The target is a bacterial glycosyl transferase family 28 C-terminal domain-containing protein from Actinomycetaceae, possibly just one domain of it.

Target sequence: MPVALGNADLLVEQITMGIYGTTSLEAIGAGCIPIAHIDTRFRTYIEKTTGIKCPIVEAQADTLEETIATLARDKHRRESILEENKRYLALVHDGELSARALYENWISA

Starting minibinder, 85 residues: MMKKLIELFEKYSEKIEEKGFRIIIENADPEKGNGSLRLYISFKESEDEEKRAEFLTSLISLIIKAMNGDVSEEEVEKKLEEILN

Modelled complex:
Amino acid sequence: MPVALGNADLLVEQITMGIYGTTSLEAIGAGCIPIAHIDTRFRTYIEKTTGIKCPIVEAQADTLEETIATLARDKHRRESILEENKRYLALVHDGELSARALYENWISA
Amino acid sequence: MMKKLIELFEKYSEKIEEKGFRIIIENADPEKGNGSLRLYISFKESEDEEKRAEFLTSLISLIIKAMNGDVSEEEVEKKLEEILN
């Protein structure tokens, strides 16, 4: 685990794979907002399965600049997003369902 | 190019901090050759949040262009210096 998570406000995870990983969840727990690209079909699956819209901030290579700039300007929005992410972590990933397990369940469905 | 970016953002970390934020670049999967880039961004105190956002945007744009091969390793440090100066 990089020590940098405890000091960061934003984490840009891989934006090409269409999923989120354990690092995103660890970021939320440390008070950091993960930014990732998540395949729309996977977002739909998460909402259908859990009843909760996935709150992880979406970006792709062509929107990453604007996404980061918007968050840099708006601390209130960052605080709100982090609260939504902490709720998501508590409700969906309660220590028994990992990010990898959720993705693997989607692929098998 | 990722190794070059990691080295440069460490080298210029104080000048970047003067702009109101810190950026750490990490190779998330070094075993896959080109690897997968992670960015950790911290916001520091700033008197001009709009100017801070403009500097951050420029740095993110440079990182993306460098990873896409649109900026050579020879050019990337000079472009970083142009943004910071």

The site has two parts. The binder's second strand pairs with the target strand D9 to V12 through backbone hydrogen bonds. Beside it, the binder's second helix lies along the target helix that runs through L64, E65, I68, A69, A72 and R73. All structures and effects described here are computer predictions rather than measurements. Changes are always made in the binder, and each mutant is built on and compared with the current lead, initially the starting design.

We begin with Y40→W, I41→W and A53→E. On the pairing strand, Y40 touches target A4, L5, A8 and L11, and I41 touches target L10 and I68; the helical A53 sits against target R73. This mutant ranks far worse. W40 reaches more surface, but W41 loses target L10, and E53 takes over the R73 salt bridge from binder E50. The larger side chains may crowd a close fit.

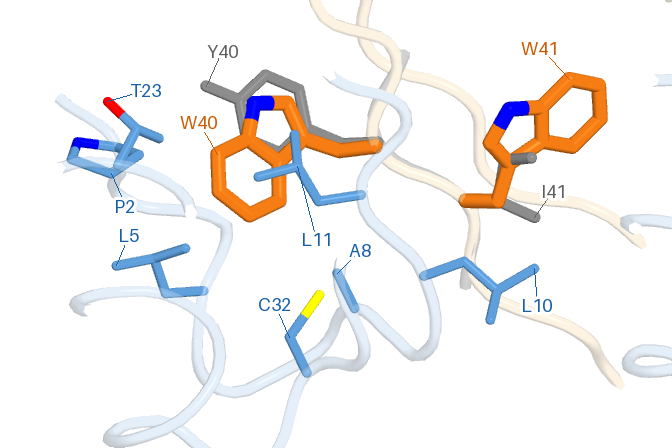
Y40→W and I41→W near target L5, L10 and L11, with old side chains gray, new ones orange and target residues blue. Here and below, any dashes link polar atoms that lie close in one sampled model; the description keeps to bonds found in a majority of the models.

Next come I41→H, F43→L and I60→H. F43 ends the strand against target D9, L10, A72 and R78, while the helical I60 covers target L64, E65 and I68. The combination underperforms badly in silico. Most contacts survive, though H60 loses target L64. Polar histidines probably suit these greasy surroundings poorly.

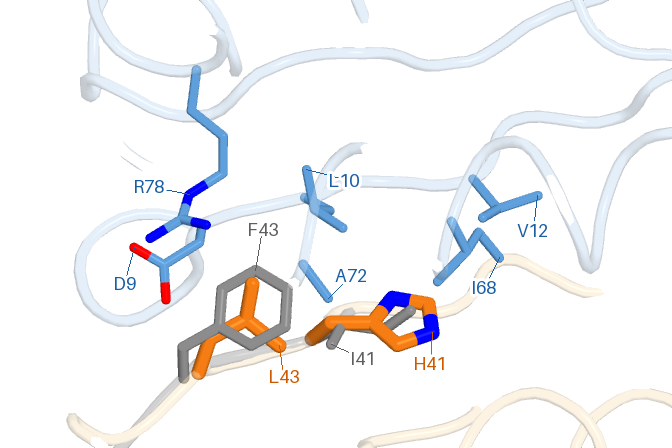
F43→L and I41→H among target D9, L10, I68 and A72.

Now take a single change, I64→Q, at a helix position touching target L64. By the model, the mutant is more likely to bind, and it becomes the current lead. Q64 keeps that contact and adds a hydrogen bond to the backbone of target A61, a plausible source of the gain.

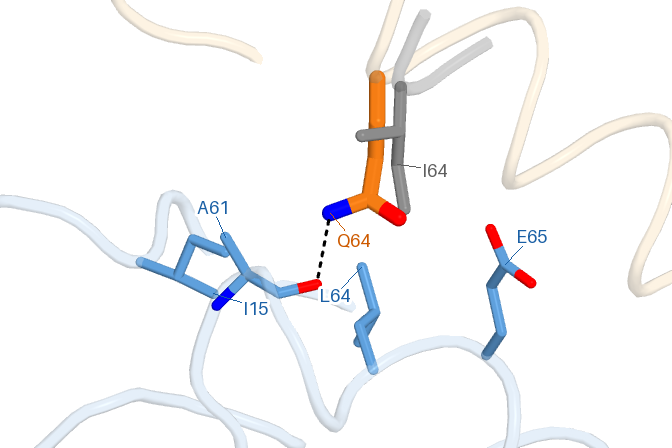
I64→Q beside target A61 and L64.

Consider L39→I, Y40→V, F43→H and A53→Y. L39 both pairs with and rests on target V12, so three of these positions lie on the pairing strand. The ranking falls steeply. I39 keeps only its backbone pairing, V40 reaches only target V3, and H43 hardly meets the target. Y53 gains a hydrogen bond to target A72, apparently too little to offset the lost strand packing.

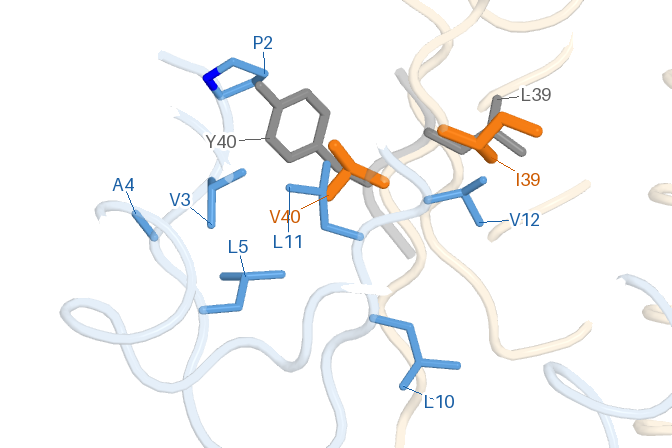
Y40→V and L39→I near target V3, L5, L11 and V12.

Another mutant combines I24→N, G35→K, R38→P and F43→Y. I24 and G35 have little or no target contact, whereas the strand residue R38 lies on target L11, hydrogen-bonds to T23 and forms a salt bridge with E13. The result ranks far below the current lead. Y43 keeps the contacts of F43, but P38 loses those of R38. Proline, which also lacks the backbone NH used in sheets, is the likeliest culprit.

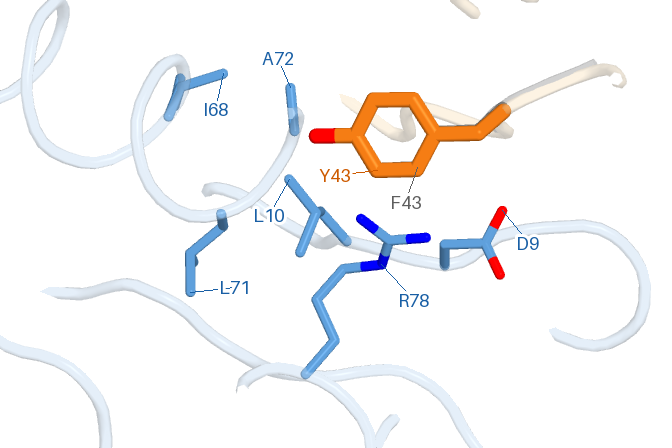
F43→Y among target D9, L10, A72 and R78.

S36→R, S42→K, T57→K and S61→R all add positive charge. S36, in a loop, grazes target Q14, and S42 hydrogen-bonds to the backbone of target N7. On the helix, T57 touches target E65 and A69, and S61 hydrogen-bonds to E65. This mutant outperforms the current lead in silico, and all four changes carry forward. R36 lies on target Q14 and M17, while K42, K57 and R61 form salt bridges with target D9, E66 and E65 respectively. Binder E54 also pairs with target R73. Complementary charge may explain the gain, though no single change can claim it.

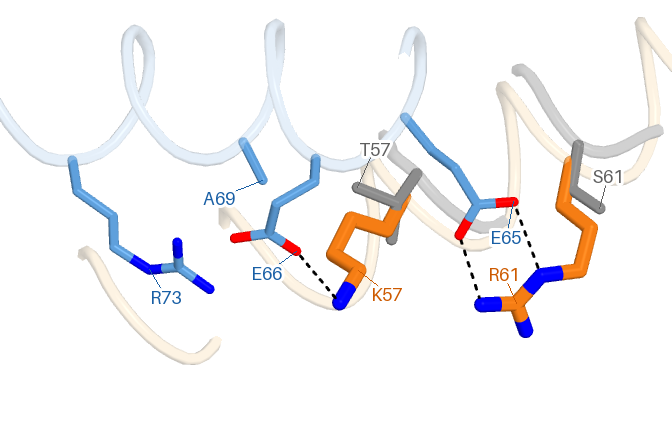
T57→K and S61→R facing target E65, E66, A69 and R73.

We turn to L37→I, I41→E and E54→A. L37 only brushes target V12 to Q14, I41 rests on target L10 and I68, and E54 pairs with target R73. The model makes binding far less likely. It finds no reliable placement for the binder, so there are no new contacts to read. Burying a carboxylate at the hydrophobic position 41 is a reasonable suspect.

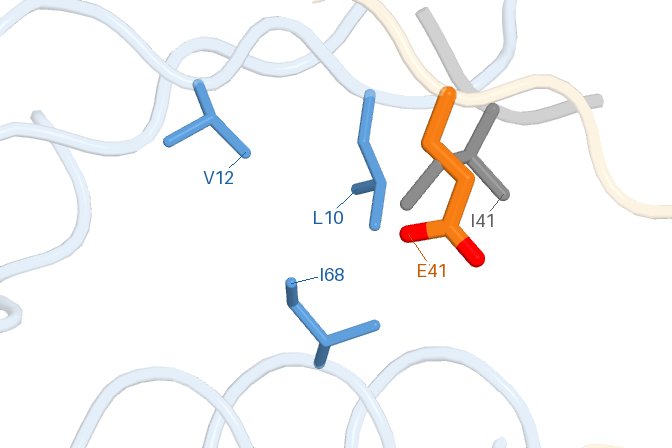
I41→E with target L10, V12 and I68.

The next set is R22→K, E50→I, E54→I and R61→E. R22 grazes target N7, both glutamates form salt bridges with target R73, and R61 forms one with target E65. This mutant ranks worse. K22, I50 and I54 make no lasting contact, and E61 scarcely reaches target E65. Losing the charge pairs probably costs something, with R73 deprived of both partners.

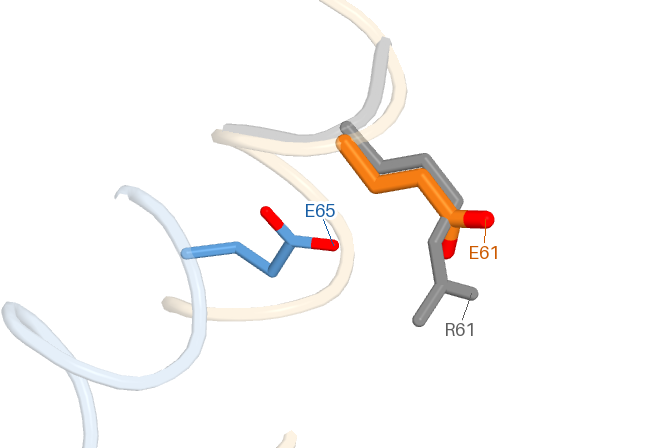
R61→E opposite target E65.

F43→L now appears alone, replacing the ring that touches target D9, L10, A72 and R78. The ranking holds about level, and the current lead stays. L43 loses target L10 but keeps the rest, including the backbone hydrogen bond to D9. The ring seems dispensable, which points to the histidines in the earlier mutant containing L43.

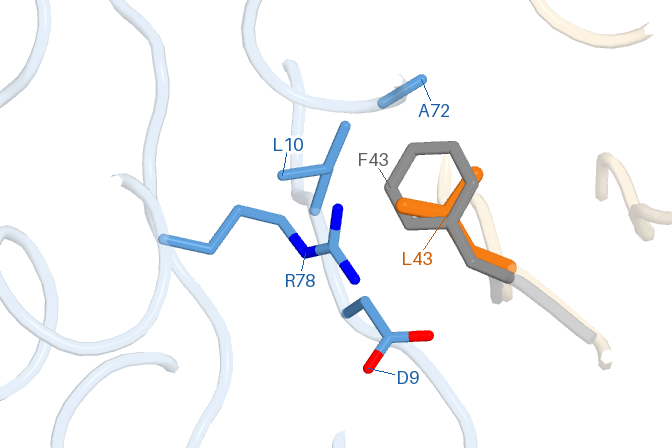
F43→L among target D9, L10, A72 and R78.

Now F43→L joins R36→S, K42→G and R61→S, replacing residues that contact target Q14 and M17, D9, and E65 respectively. By the model, binding is about as likely as before. Two salt bridges disappear, but the serines hydrogen-bond to target Q14 and E65, and binder R38 regains its bridge to target E13. These three positive charges appear replaceable.

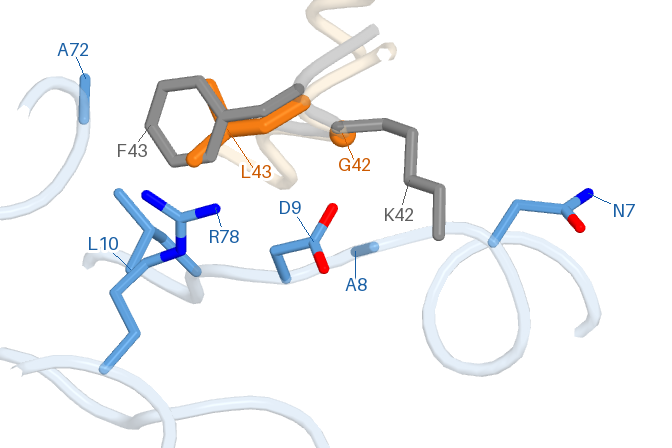
F43→L and K42→G near target N7, A8, D9 and A72.

L39→D, Y40→M, F43→M and A53→W alter three strand residues, which cover target V12, L11 and L10 among others, and the alanine facing target A69 and R73. In silico, the mutant underperforms by a wide margin. D39 and M43 keep their contacts, M40 keeps fewer, and W53 meets target A72 and R73 while binder E50 loses its packing on R73. Charge against target V12 and bulk at 53 are both plausible causes.

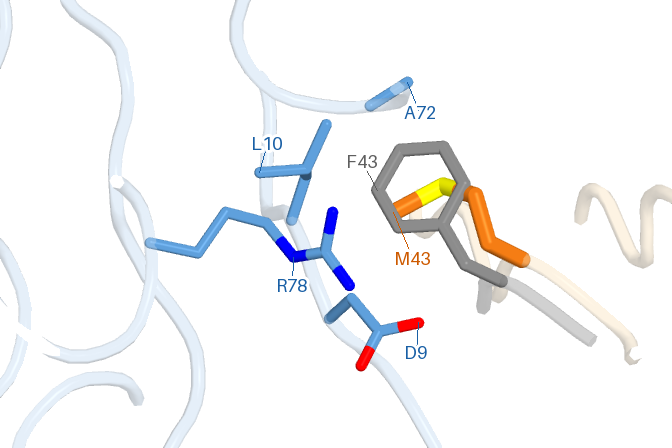
F43→M with target D9, L10, A72 and R78.

Compare L39→F, F43→L and I60→T, where L39 rests on target V12 and I60 on target L64, E65 and I68. This mutant ranks about the same as the current lead. F39 additionally reaches target I68, L43 again gives up L10, and T60 retains its neighbors. Position 39 seems to have room for a ring, and 60 for a smaller branched residue.

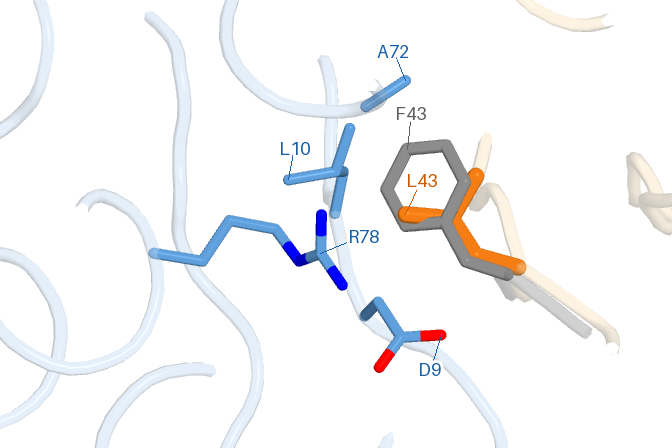
F43→L beside target D9, L10, A72 and R78.

In I24→V, Y40→M and R61→K, the old residues respectively make no lasting contact, cover target A4, L5, A8 and L11, and pair with target E65. The model sees little difference. V24 stays clear, M40 touches only target A4 and A8, and K61 meets E65 without a salt bridge. Methionine at 40 is therefore unlikely to explain the earlier drop by itself.

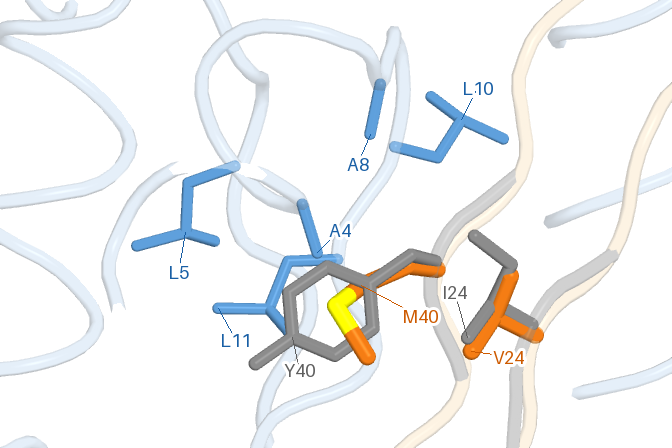
Y40→M and I24→V near target A4, L5, A8 and L11.

R61→N tests the arginine paired with target E65 in isolation. The ranking is essentially unchanged. N61 hydrogen-bonds to the same glutamate, so a neutral polar residue apparently serves as well.

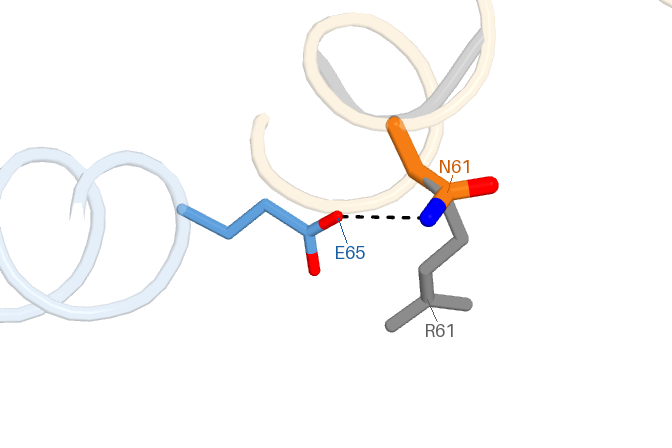
R61→N facing target E65.

Take R38→K, F43→E, I60→H and Q64→M. R38 touches target L11, E13 and T23, F43 and I60 occupy largely hydrophobic patches, and Q64 hydrogen-bonds to target A61. This mutant is predicted to be far less likely to bind. The binder shifts, and its L39 no longer pairs with target V12. K38 loses target T23, E43 moves to target K75, and M64 loses contact. Together the changes seem to unseat the strand.

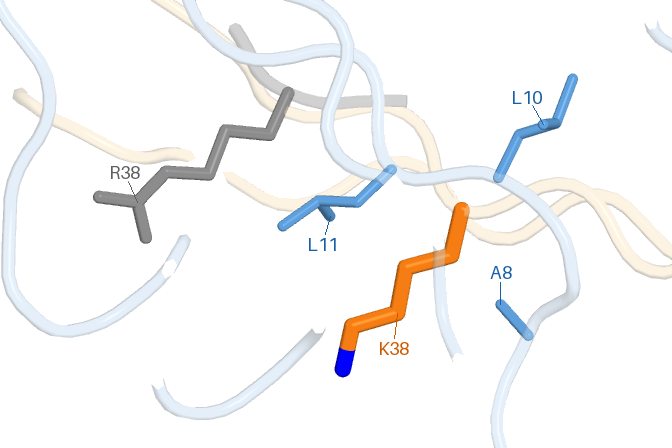
R38→K near target A8, L10 and L11, with the two binders overlaid.

Next are F43→L, K44→Y and Q64→I. F43 holds its usual patch around target A72, the loop residue K44 has no lasting contact, and Q64 bonds to the backbone of target A61. The mutant ranks better and becomes the current lead, with all three changes kept. I64 rests on target A61 and L64, binder R22 gains a hydrogen bond to target N7, and Y44 stays off the target. The contacts do not clearly explain this gain: L43 was neutral alone, and glutamine previously beat isoleucine at 64.

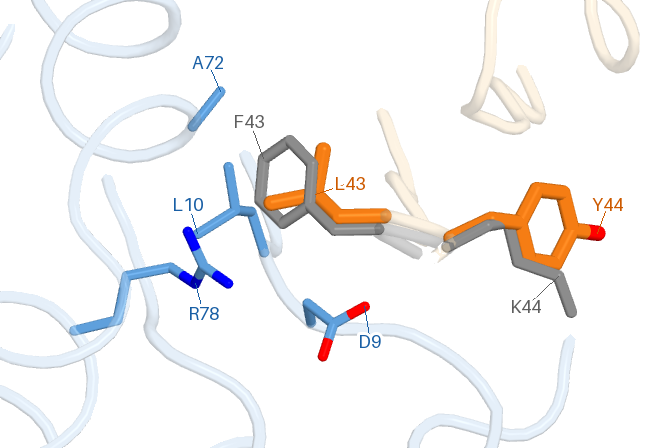
F43→L and K44→Y near target D9, A72 and R78.

E26→R, K57→E and R61→E reverse three charges. E26, on the first strand, grazes target M1, while K57 and R61 pair with target E66 and E65. Performance in silico barely moves. R26 makes no lasting contact, and both glutamates still lie against the target helix, although the bridges vanish and E61 sits near a like charge. This suggests that the earlier drop involving E61 owed more to positions 50 and 54.

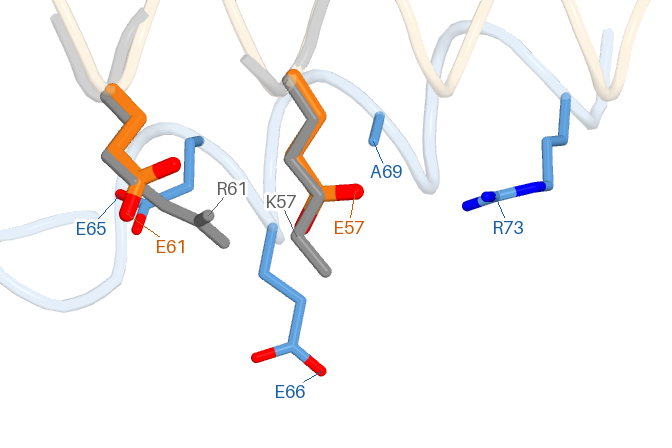
K57→E and R61→E opposite target E65, E66, A69 and R73.

Consider L37→F, K42→S and I60→L. L37 skims target V12 to Q14, K42 pairs with target D9, and I60 covers target L64, E65 and I68. The mutant ranks level with the current lead, which stays. F37 remains peripheral, S42 hydrogen-bonds to the backbone of target N7, and L60 loses only L64. These positions seem to allow such modest rearrangement.

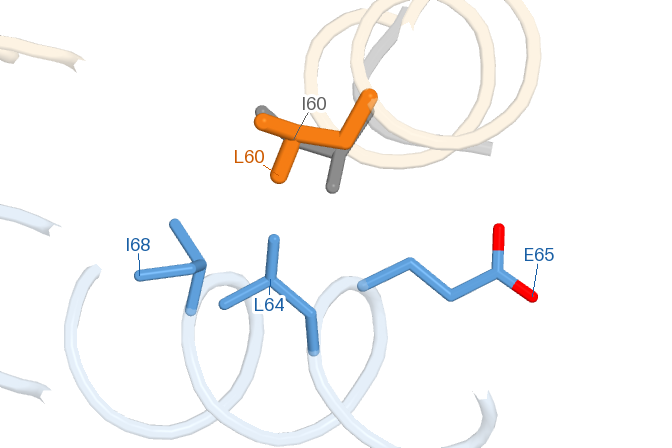
I60→L against target L64, E65 and I68.

The best design overall is the one produced by F43→L, K44→Y and Q64→I. It ranks far better than the start, with a confidently predicted interface. Its net changes are S36→R, S42→K, F43→L, K44→Y, T57→K and S61→R, since position 64 has returned to isoleucine.

Final sequence: MMKKLIELFEKYSEKIEEKGFRIIIENADPEKGNGRLRLYIKLYESEDEEKRAEFLKSLIRLIIKAMNGDVSEEEVEKKLEEILN

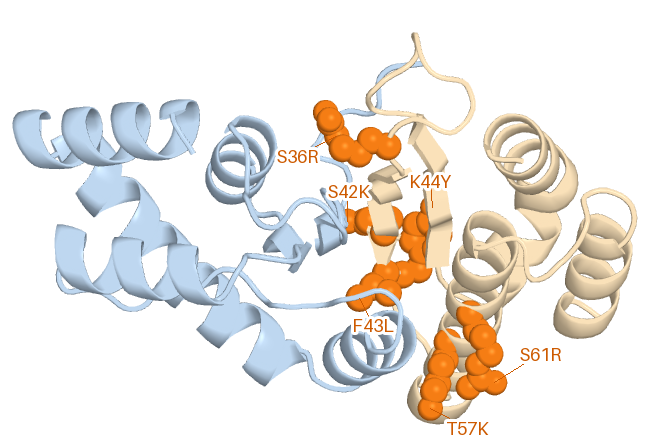
The final complex, with the target pale blue, the binder pale orange and side chains that differ from the start as orange spheres.

For this target, the predictions favor a strand whose positions 39, 41 and 43 pair with target D9 to V12 and carry hydrophobic side chains: leucine or phenylalanine at 39 and 43, and isoleucine at 41. Alongside them, they favor arginine at 38, against target L11 and T23, and tyrosine or methionine at 40. On the helix, they favor alanine at 53, isoleucine, leucine or threonine at 60 over target I68, and acidic residues at 50 and 54 near target R73. Position 64 accepts isoleucine or glutamine, depending on context. Positive charges at 36, 42, 57 and 61 helped as a group, yet each appears replaceable.

The predictions disfavor proline in the pairing strand, charge at 39, 41 or 43, histidine at 41, 43 or 60, and larger side chains at 41 or 53. Each of these appeared only alongside other changes, so their individual costs remain inferences.